The target is a translation initiation inhibitor from Corynebacterium. Its site comprises a strand available for backbone pairing, a neighboring helix with nonpolar side chains, and flanking loops.

Target sequence: MVAFDSDANIVGEGDIEAQTEQVFKNLQAVVEEAGGTINNIVSTTTYLADVTDAPVVNAARARYFTGEVLPTHTVIGVVALARPQFLVEISAVAYLGDL

The starting minibinder, 77 residues long: DRLLRAVRLLVDILKKYGKPIILVLDYIDDDEHAVLVLRIDGDAPIRPDVEELLDDLDIDYEVRVDDDGDLYIYVYV

Computed backbone of the complex, before any changes:
């Protein structure tokens, strides 16, 4: 997921904290619509345009993932994301089981 | 929101076929479109129901089956 709002506008250009928050909001919205919670996410892969931004992502993860078992967490520094305005992308796998 | 509606209805189909609900939340930007990718373990009987539902909702989508028979649904917003 990337920092798009519901109208496909980029949120928080140049602002890693705002982009990270929007990404987690987007992940949460999809999982909640499926009948789960963000804690149903079992795996995340975080792509950063600047790997030194990892602490910002880690702080957001601590606010959003509140369960006893946290998702796996892979952080990768990349040369560029799909668009130059994106500072962060998070791919996630959610398992909701038998809802 | 069309994306969230598609998610809800696809979950209902997964429940009908007794499939586990596994969401792969990813982003593919081929033409500046945001896309949700849903991977469904298992195969063919669920596909026609998915296509009928998404056609009825007038949602842009693509369905692919990989070499292992897993169904991938790409939802474009």
């Amino acid at each position: 997921m990337v920092a798009f709002d519901s109208d496909a506008n980029i949120v928080g250009e140049g602002d890693i904290e705002a982009q990270t928050e929007q990404v987690f909001k987007n992940l949460q919205a999809v999982v909640e619509e499926a009948g789960g919670t963000i804690n149903n996410i079992v795996s995340t892969t975080t792509y950063l345009a600047d790997v030194t931004d990892a602490p910002v992502v880690n702080a957001a993860r601590a606010r959003y993932f509140t369960g006893e078992v946290l998702p796996t967490h892979t952080v990768i520094g990349v040369v560029a994301l799909a668009r130059p305005q994106f500072l962060v992308e998070i791919s996630a796998v959610a398992y909701l089981g038998d809802l | 929101d069309r994306l969230l509606r598609a998610v809800r209805l696809l979950v209902d189909i997964l429940k009908k076929y007794g499939k586990p609900i596994i969401l792969v939340l990813d982003y593919i930007d081929d033409d500046e479109h945001a896309v949700l990718v849903l991977r469904i373990d298992g195969d063919a009987p669920i596909r026609p129901d998915v296509e009928e539902l998404l056609d009825d909702l007038d949602i842009d989508y693509e369905v692919r089956v990989d070499d292992d028979g897993d169904l991938y649904i790409y939802v474009y917003v």

All structures and outcomes here are a model's predictions, plausible but untested by experiment. The binder's first strand pairs with target Ala92, Ala94 and Leu96, while its first helix lies against target Val30, Glu33 and Ala34. Each design substitutes binder residues in the template, the best design so far.

The first design changes Asp1 to Ser, Lys19 to Arg and Ile21 to Ala. Asp1 grazes target Ser6, Lys19 has no lasting partner, and Ile21 meets target Leu96 through both side chain and backbone. Given these substitutions, the model expects improved binding, and this becomes the template. Ala21 keeps the backbone hydrogen bond while binder Leu14 settles against Leu96, suggesting that the larger side chain is dispensable. Binder Glu32 also gains a salt bridge to target Arg83.

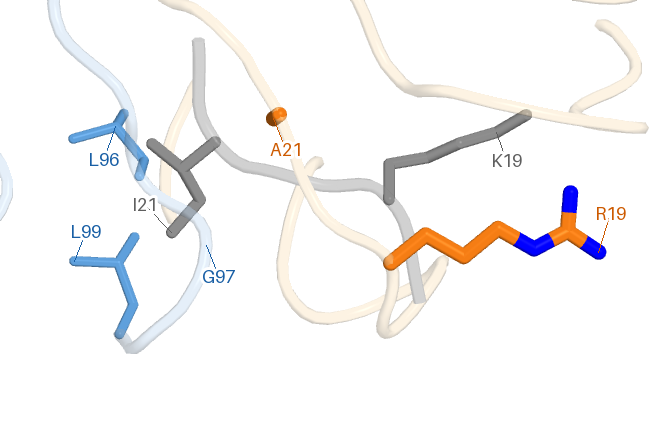
Ile21 to Ala and Lys19 to Arg near target Leu96 and Leu99, with old side chains gray, new ones orange and target residues blue. Dashes in these pictures mark polar contacts in a single prediction; some don't hold up in repeat predictions, and the text doesn't count them.

Next come Pro20 to Ser, Val24 to Ile and Leu25 to Ile. On the target, Pro20 touches Tyr95, Val24 touches Val93, and Leu25 touches Leu27, Val30 and Ala92. The target is predicted to find this binder a tighter partner, so all three are kept. Ser20 still meets Tyr95, Ile24 makes only light contact, and Ile25 retains Leu27, Val30 and its backbone bond to Ala92. Beta-branched isoleucine suits strands, which may help at position 25.

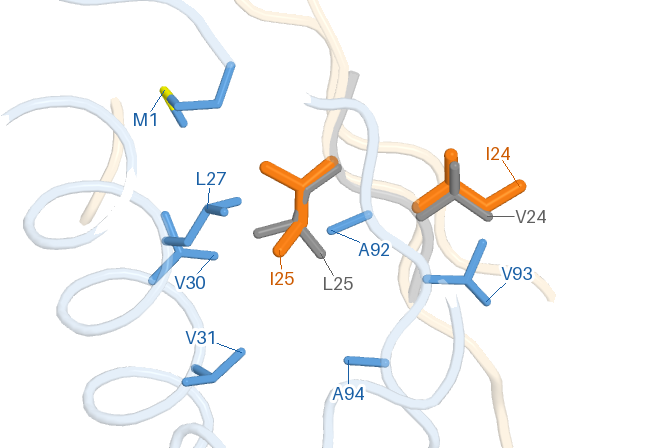
Leu25 to Ile and Val24 to Ile near target Leu27, Val30, Ala92 and Val93.

Leu4 to Ala is combined with Leu14 to Ile and Gly18 to Ala. Leu4 rests on target Ala29, Val30 and Glu33, Leu14 rests on target Leu96, and Gly18 has no steady contact. Modelled association is favored over the template, which this design replaces. Ala4 still reaches Val30 and Glu33. Target Leu99 now lies against binder Ile14 and Lys15 and pairs with the backbone of binder Arg19. This hold on the target's tail may explain the gain, though no single substitution can be credited.

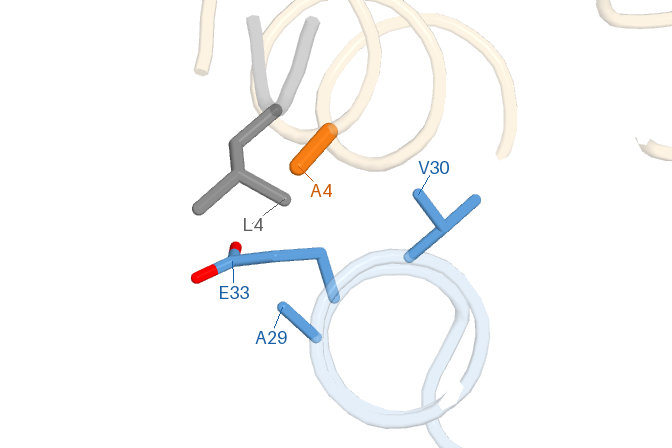
Leu4 to Ala beside target Ala29, Val30 and Glu33.

Val7 to Ala accompanies Glu51 to Tyr and Asp55 to Arg. Only Val7 contacts the target, at Val30 and Ala34. The model expects greatly diminished binding. Ala7 scarcely reaches either partner, and Tyr51 and Arg55 find none. Shortening valine probably loosens the nonpolar packing between the helices.

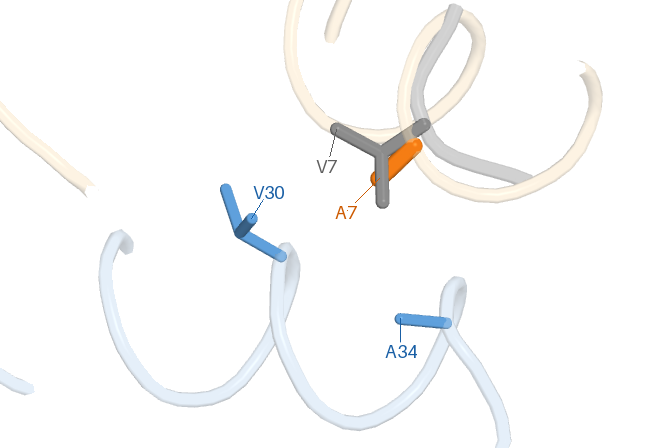
Val7 to Ala opposite target Val30 and Ala34.

Another design makes Ile14 to Met, Tyr27 to Arg and Leu36 to Phe. Tyr27 nestles among target Val2, Phe4, Ala82, Phe86 and Glu89; Ile14 touches target Leu99, and Leu36 brushes target Leu96. The prediction is a far looser partner, with no reliable bound arrangement. A charged arginine may suit the tyrosine's largely nonpolar pocket poorly.

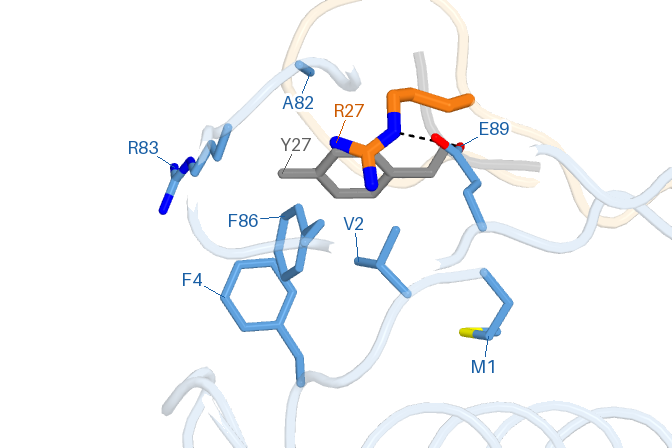
Tyr27 to Arg with target Val2, Phe4, Phe86 and Glu89.

Leu3 to Pro and Ser20 to Gly are tried with Val7 to Ala. On the target, Leu3 skims Met1 and Val30, Ser20 meets Tyr95 and Gly97, and Val7 meets Val30 and Ala34. Computed association is strongly disfavored relative to the template, and the binder cannot be placed with confidence. Proline may disturb the helix and glycine slacken the loop, compounding the loss of valine.

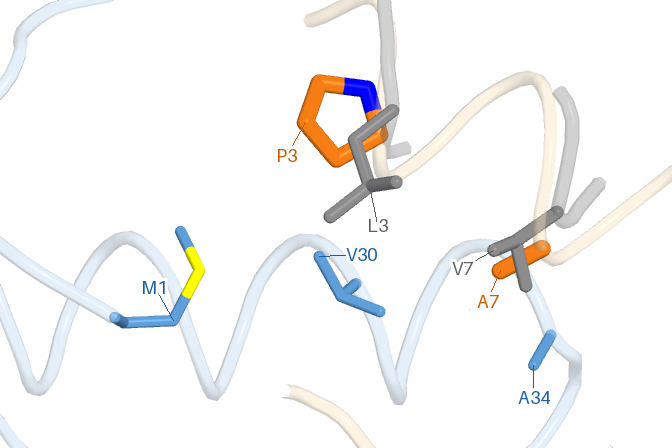
Val7 to Ala and Leu3 to Pro with target Met1, Val30 and Ala34.

Consider Arg8 to Asp, Ser20 to Tyr and Leu36 to Met. Arg8 forms a salt bridge with target Glu33, while Ser20 lies against target Tyr95 and Gly97, and Leu36 near target Leu96. Expected binding falls sharply. Asp8 puts a negative charge beside Glu33, probably turning attraction into repulsion. Tyr20 loses Gly97, and Met36 remains peripheral.

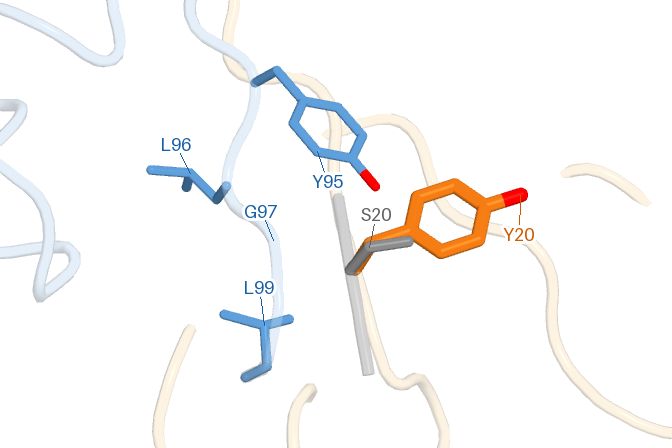
Ser20 to Tyr near target Tyr95 and Gly97.

Ser1 to Leu and Lys15 to Met join Tyr27 to Met. Ser1 has no stable partner, Lys15 touches target Leu99, and Tyr27 fills its aromatic pocket. The target is predicted to hold this binder much more loosely. Leu1 gains target Asn26 and Met15 keeps Leu99, but Met27 retains only target Val2. A flexible nonpolar chain seems a poor replacement for the broad ring.

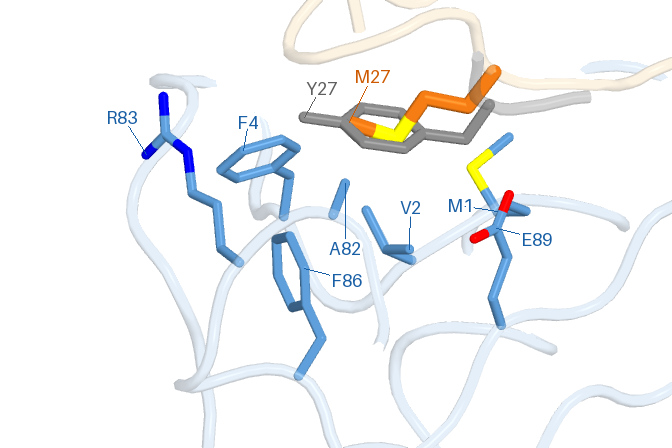
Tyr27 to Met with target Val2, Phe4 and Phe86.

The next substitutions are Ala4 to Trp, Ala21 to Ile and Ile25 to Met. On the target, Ala4 touches Val30 and Glu33, Ala21 pairs with Leu96, and Ile25 touches Met1, Leu27 and Val30. The model strongly disfavors association compared with the template. Each new side chain finds further partners, Met25 reaching target Val31 and Ile41, yet binder Val7 loses Val30 and binder Asp30 loses its salt bridge to target Arg83. The added reach may shift the binder out of its seat.

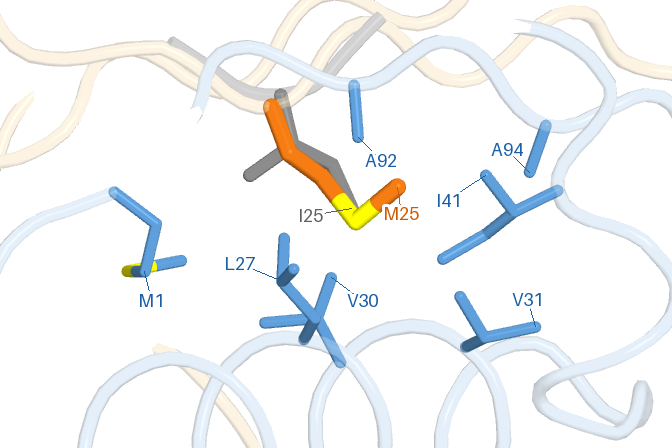
Ile25 to Met among target Leu27, Val30, Val31 and Ile41.

Leu3 to Gln, Val7 to Ala and Tyr27 to Asp alter both the helix facing target Val30 and the ring beside target Phe4 and Phe86. Much weaker binding is expected. Gln3 meets target Met1, but Ala7 makes only glancing contact, and Asp27 trades the pocket packing for a like charge near target Glu89. Lost packing and repulsion probably both contribute.

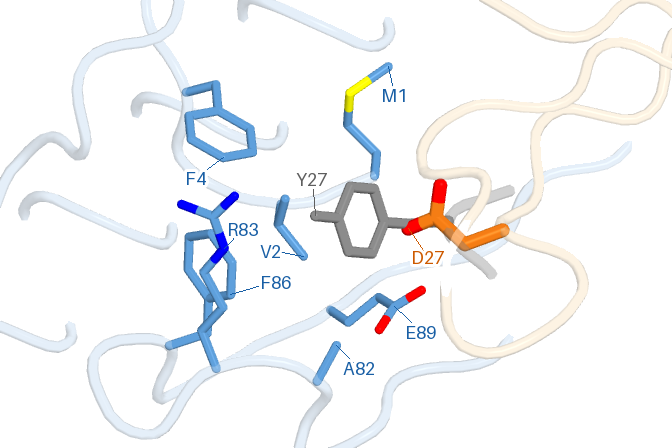
Tyr27 to Asp with target Phe4, Phe86 and Glu89.

Now take Arg8 to Lys, Lys15 to Glu and Glu32 to Asn. On the target, these residues respectively bridge to Glu33, rest on Leu99, and graze Met1 and Phe4. The modelled result is a far looser partner. Asn32 hydrogen bonds to the backbone of target Val2, but Lys8 and Glu15 hold nothing steadily. Binder Ala4 and Val7 also leave target Val30, suggesting that the helix slips.

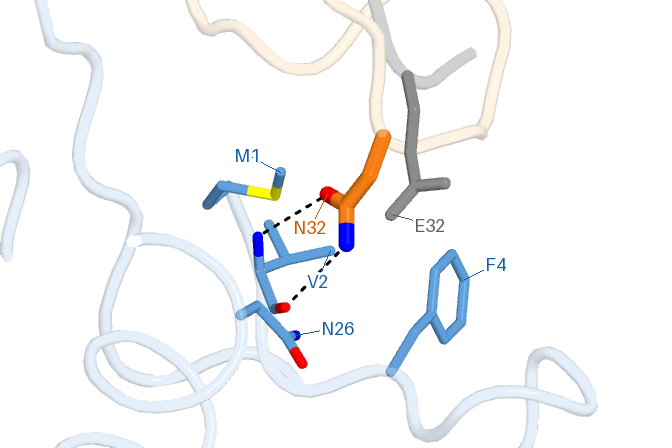
Glu32 to Asn near target Met1, Val2 and Phe4.

Ile14 to Gln and Ala21 to Ile come with Asp26 to Trp. Ile14 and Ala21 engage target Leu99 and Leu96, while Asp26 hydrogen bonds to target Ser91, close to the like charge of target Glu89. Predicted association is heavily disfavored, and no dependable complex emerges. Tryptophan removes the charge but may be too bulky here, and glutamine is a less natural partner for leucine.

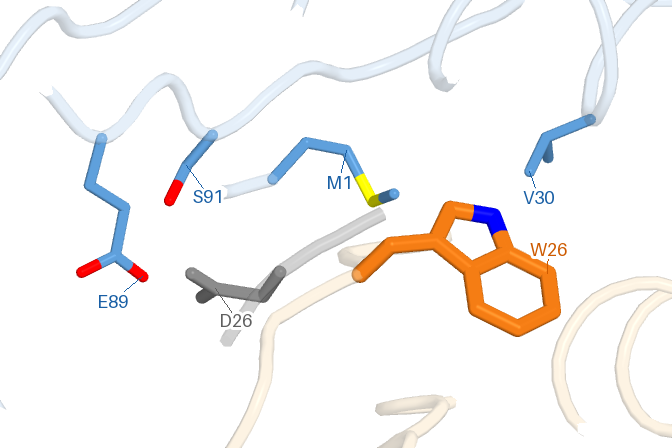
Asp26 to Trp with target Glu89 and Ser91.

Arg8 to Lys returns alongside Arg19 to His and Leu23 to Phe. On the target, Arg8 bridges to Glu33, Arg19 pairs with Leu99, and Leu23 touches Val31 while pairing with Ala94. The model expects greatly reduced binding. The backbone bonds survive, but Phe23 exchanges Val31 for target Leu96, and Lys8 touches Glu33 without a salt bridge. Since neither lysine design keeps that bridge, arginine's reach may matter as well as its charge.

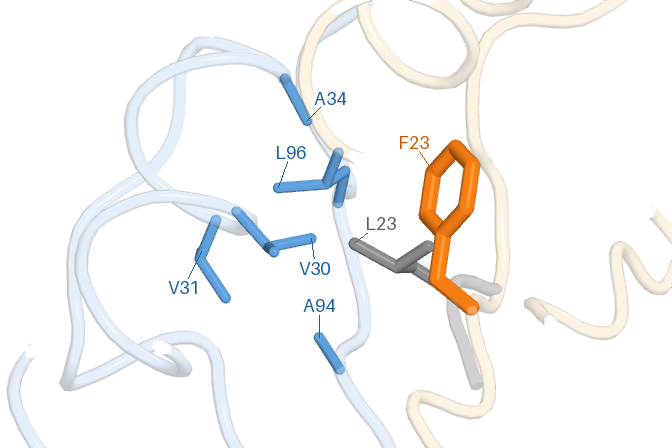
Leu23 to Phe among target Val31, Ala94 and Leu96.

Along the first strand come Ile22 to Phe, Leu23 to Ala and Asp26 to Met. Ile22 skims target Val93 through Tyr95, Leu23 contacts target Val31, and Asp26 bonds to target Ser91. The target is expected to find this a much looser partner, and its placement is uncertain. Removing both leucine's bulk and aspartate's hydrogen bond is a plausible cause.

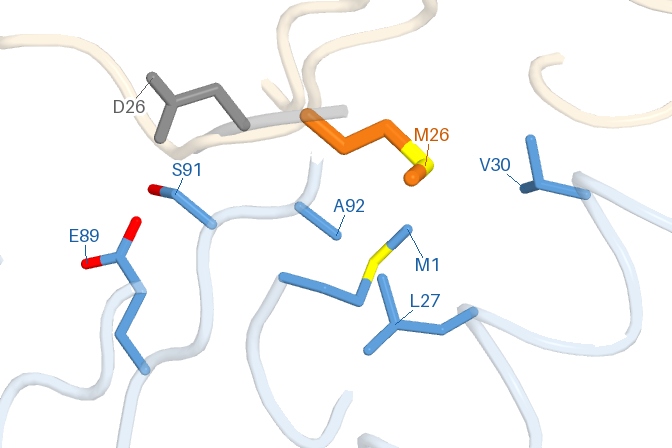
Asp26 to Met with target Glu89, Ser91 and Ala92.

Ala4 to Ser, Ala21 to Val and Asp26 to Lys replace residues that respectively contact target Val30 and Glu33, Leu96, and Ser91. Computed association falls far below the template's. Val21 adds packing on target Leu96 and Leu99, but Ser4 loses Val30, and Lys26 neither bonds to Ser91 nor bridges to target Glu89. The original hydrogen bond may be worth more than relief from a nearby like charge.

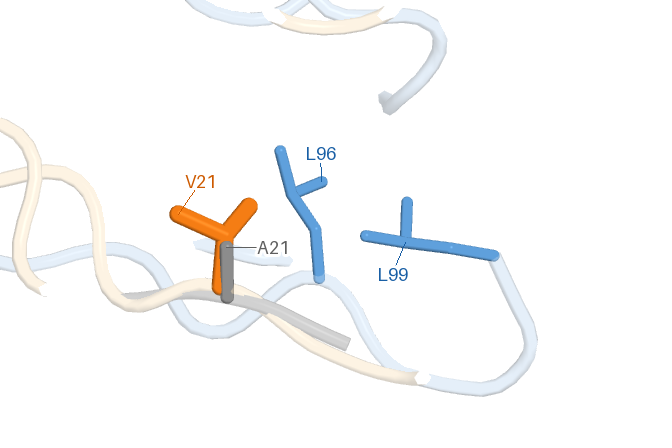
Ala21 to Val beside target Leu96 and Leu99.

Ala21 to Gly, Ile22 to Asp and Ile25 to Arg also fall in the pairing strand. Ala21 and Ile22 run alongside target Val93 through Leu96, and Ile25 rests on target Met1, Leu27 and Val30. The model expects severely diminished binding and settles on no convincing complex. Arginine would bring charge into a nonpolar patch, and glycine and aspartate probably weaken the strand.

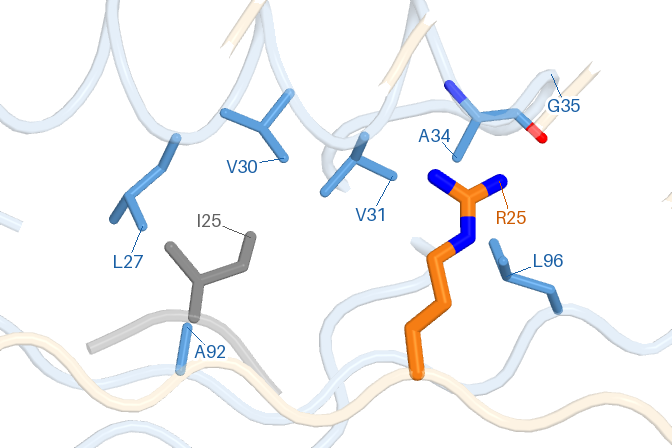
Ile25 to Arg, overlaid on the template's pose, near target Leu27, Val30 and Val31.

His33 to Gly, Arg39 to Phe and Pro45 to Ile change residues with no persistent target contact. The prediction is a far looser partner. The new residues make no steady contact either, so the interface does not explain the result; the binder's own fold may suffer.

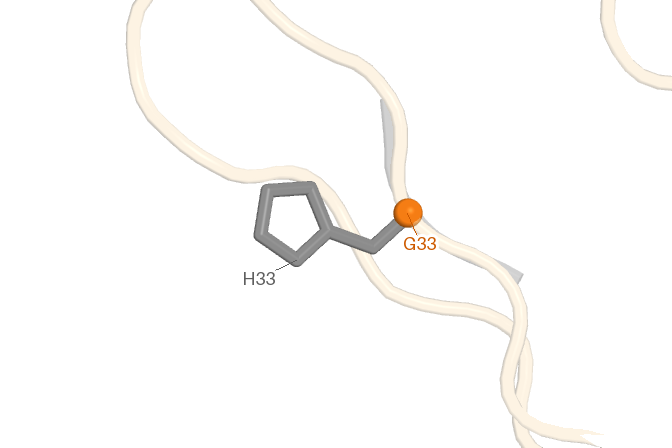
His33 to Gly, with no target residue near enough to draw.

The best design overall is therefore the third, predicted to bind far better than the start. It carries Asp1 to Ser, Leu4 to Ala, Leu14 to Ile, Gly18 to Ala, Lys19 to Arg, Pro20 to Ser, Ile21 to Ala, Val24 to Ile and Leu25 to Ile.

Final sequence: SRLARAVRLLVDIIKKYARSAILIIDYIDDDEHAVLVLRIDGDAPIRPDVEELLDDLDIDYEVRVDDDGDLYIYVYV

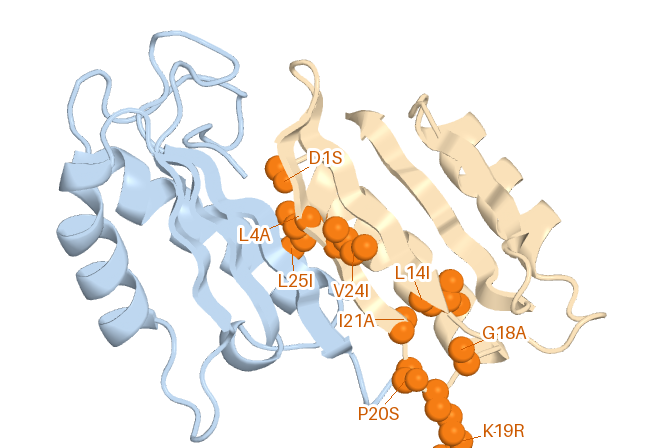
The final complex, with the target pale blue, the binder pale orange and side chains that differ from the start as orange spheres.

Because substitutions come in groups, preferences at single positions remain inferences. The predictions favor a binder whose backbone at positions 19, 21, 23 and 25 pairs with target Leu99, Leu96, Ala94 and Ala92. Along that strand they favor a small Ala21, aliphatic Leu23 and Ile25 against the target helix, Asp26 bonding to target Ser91, and an aromatic Tyr27 beside target Phe4 and Phe86, with Asp30 bridging to target Arg83 just beyond. On the binder helix, they favor a small Ala4, nonpolar Val7 and Val11 over the patch formed by target Val30 and Ala34, Arg8 opposite target Glu33, and Ile14 and Lys15 against target Leu99. They disfavor charges in nonpolar pockets, an acid facing Glu33, trimming Val7 or Leu23, extra bulk where the fit is already close, and substitutions likely to unsettle the binder's fold.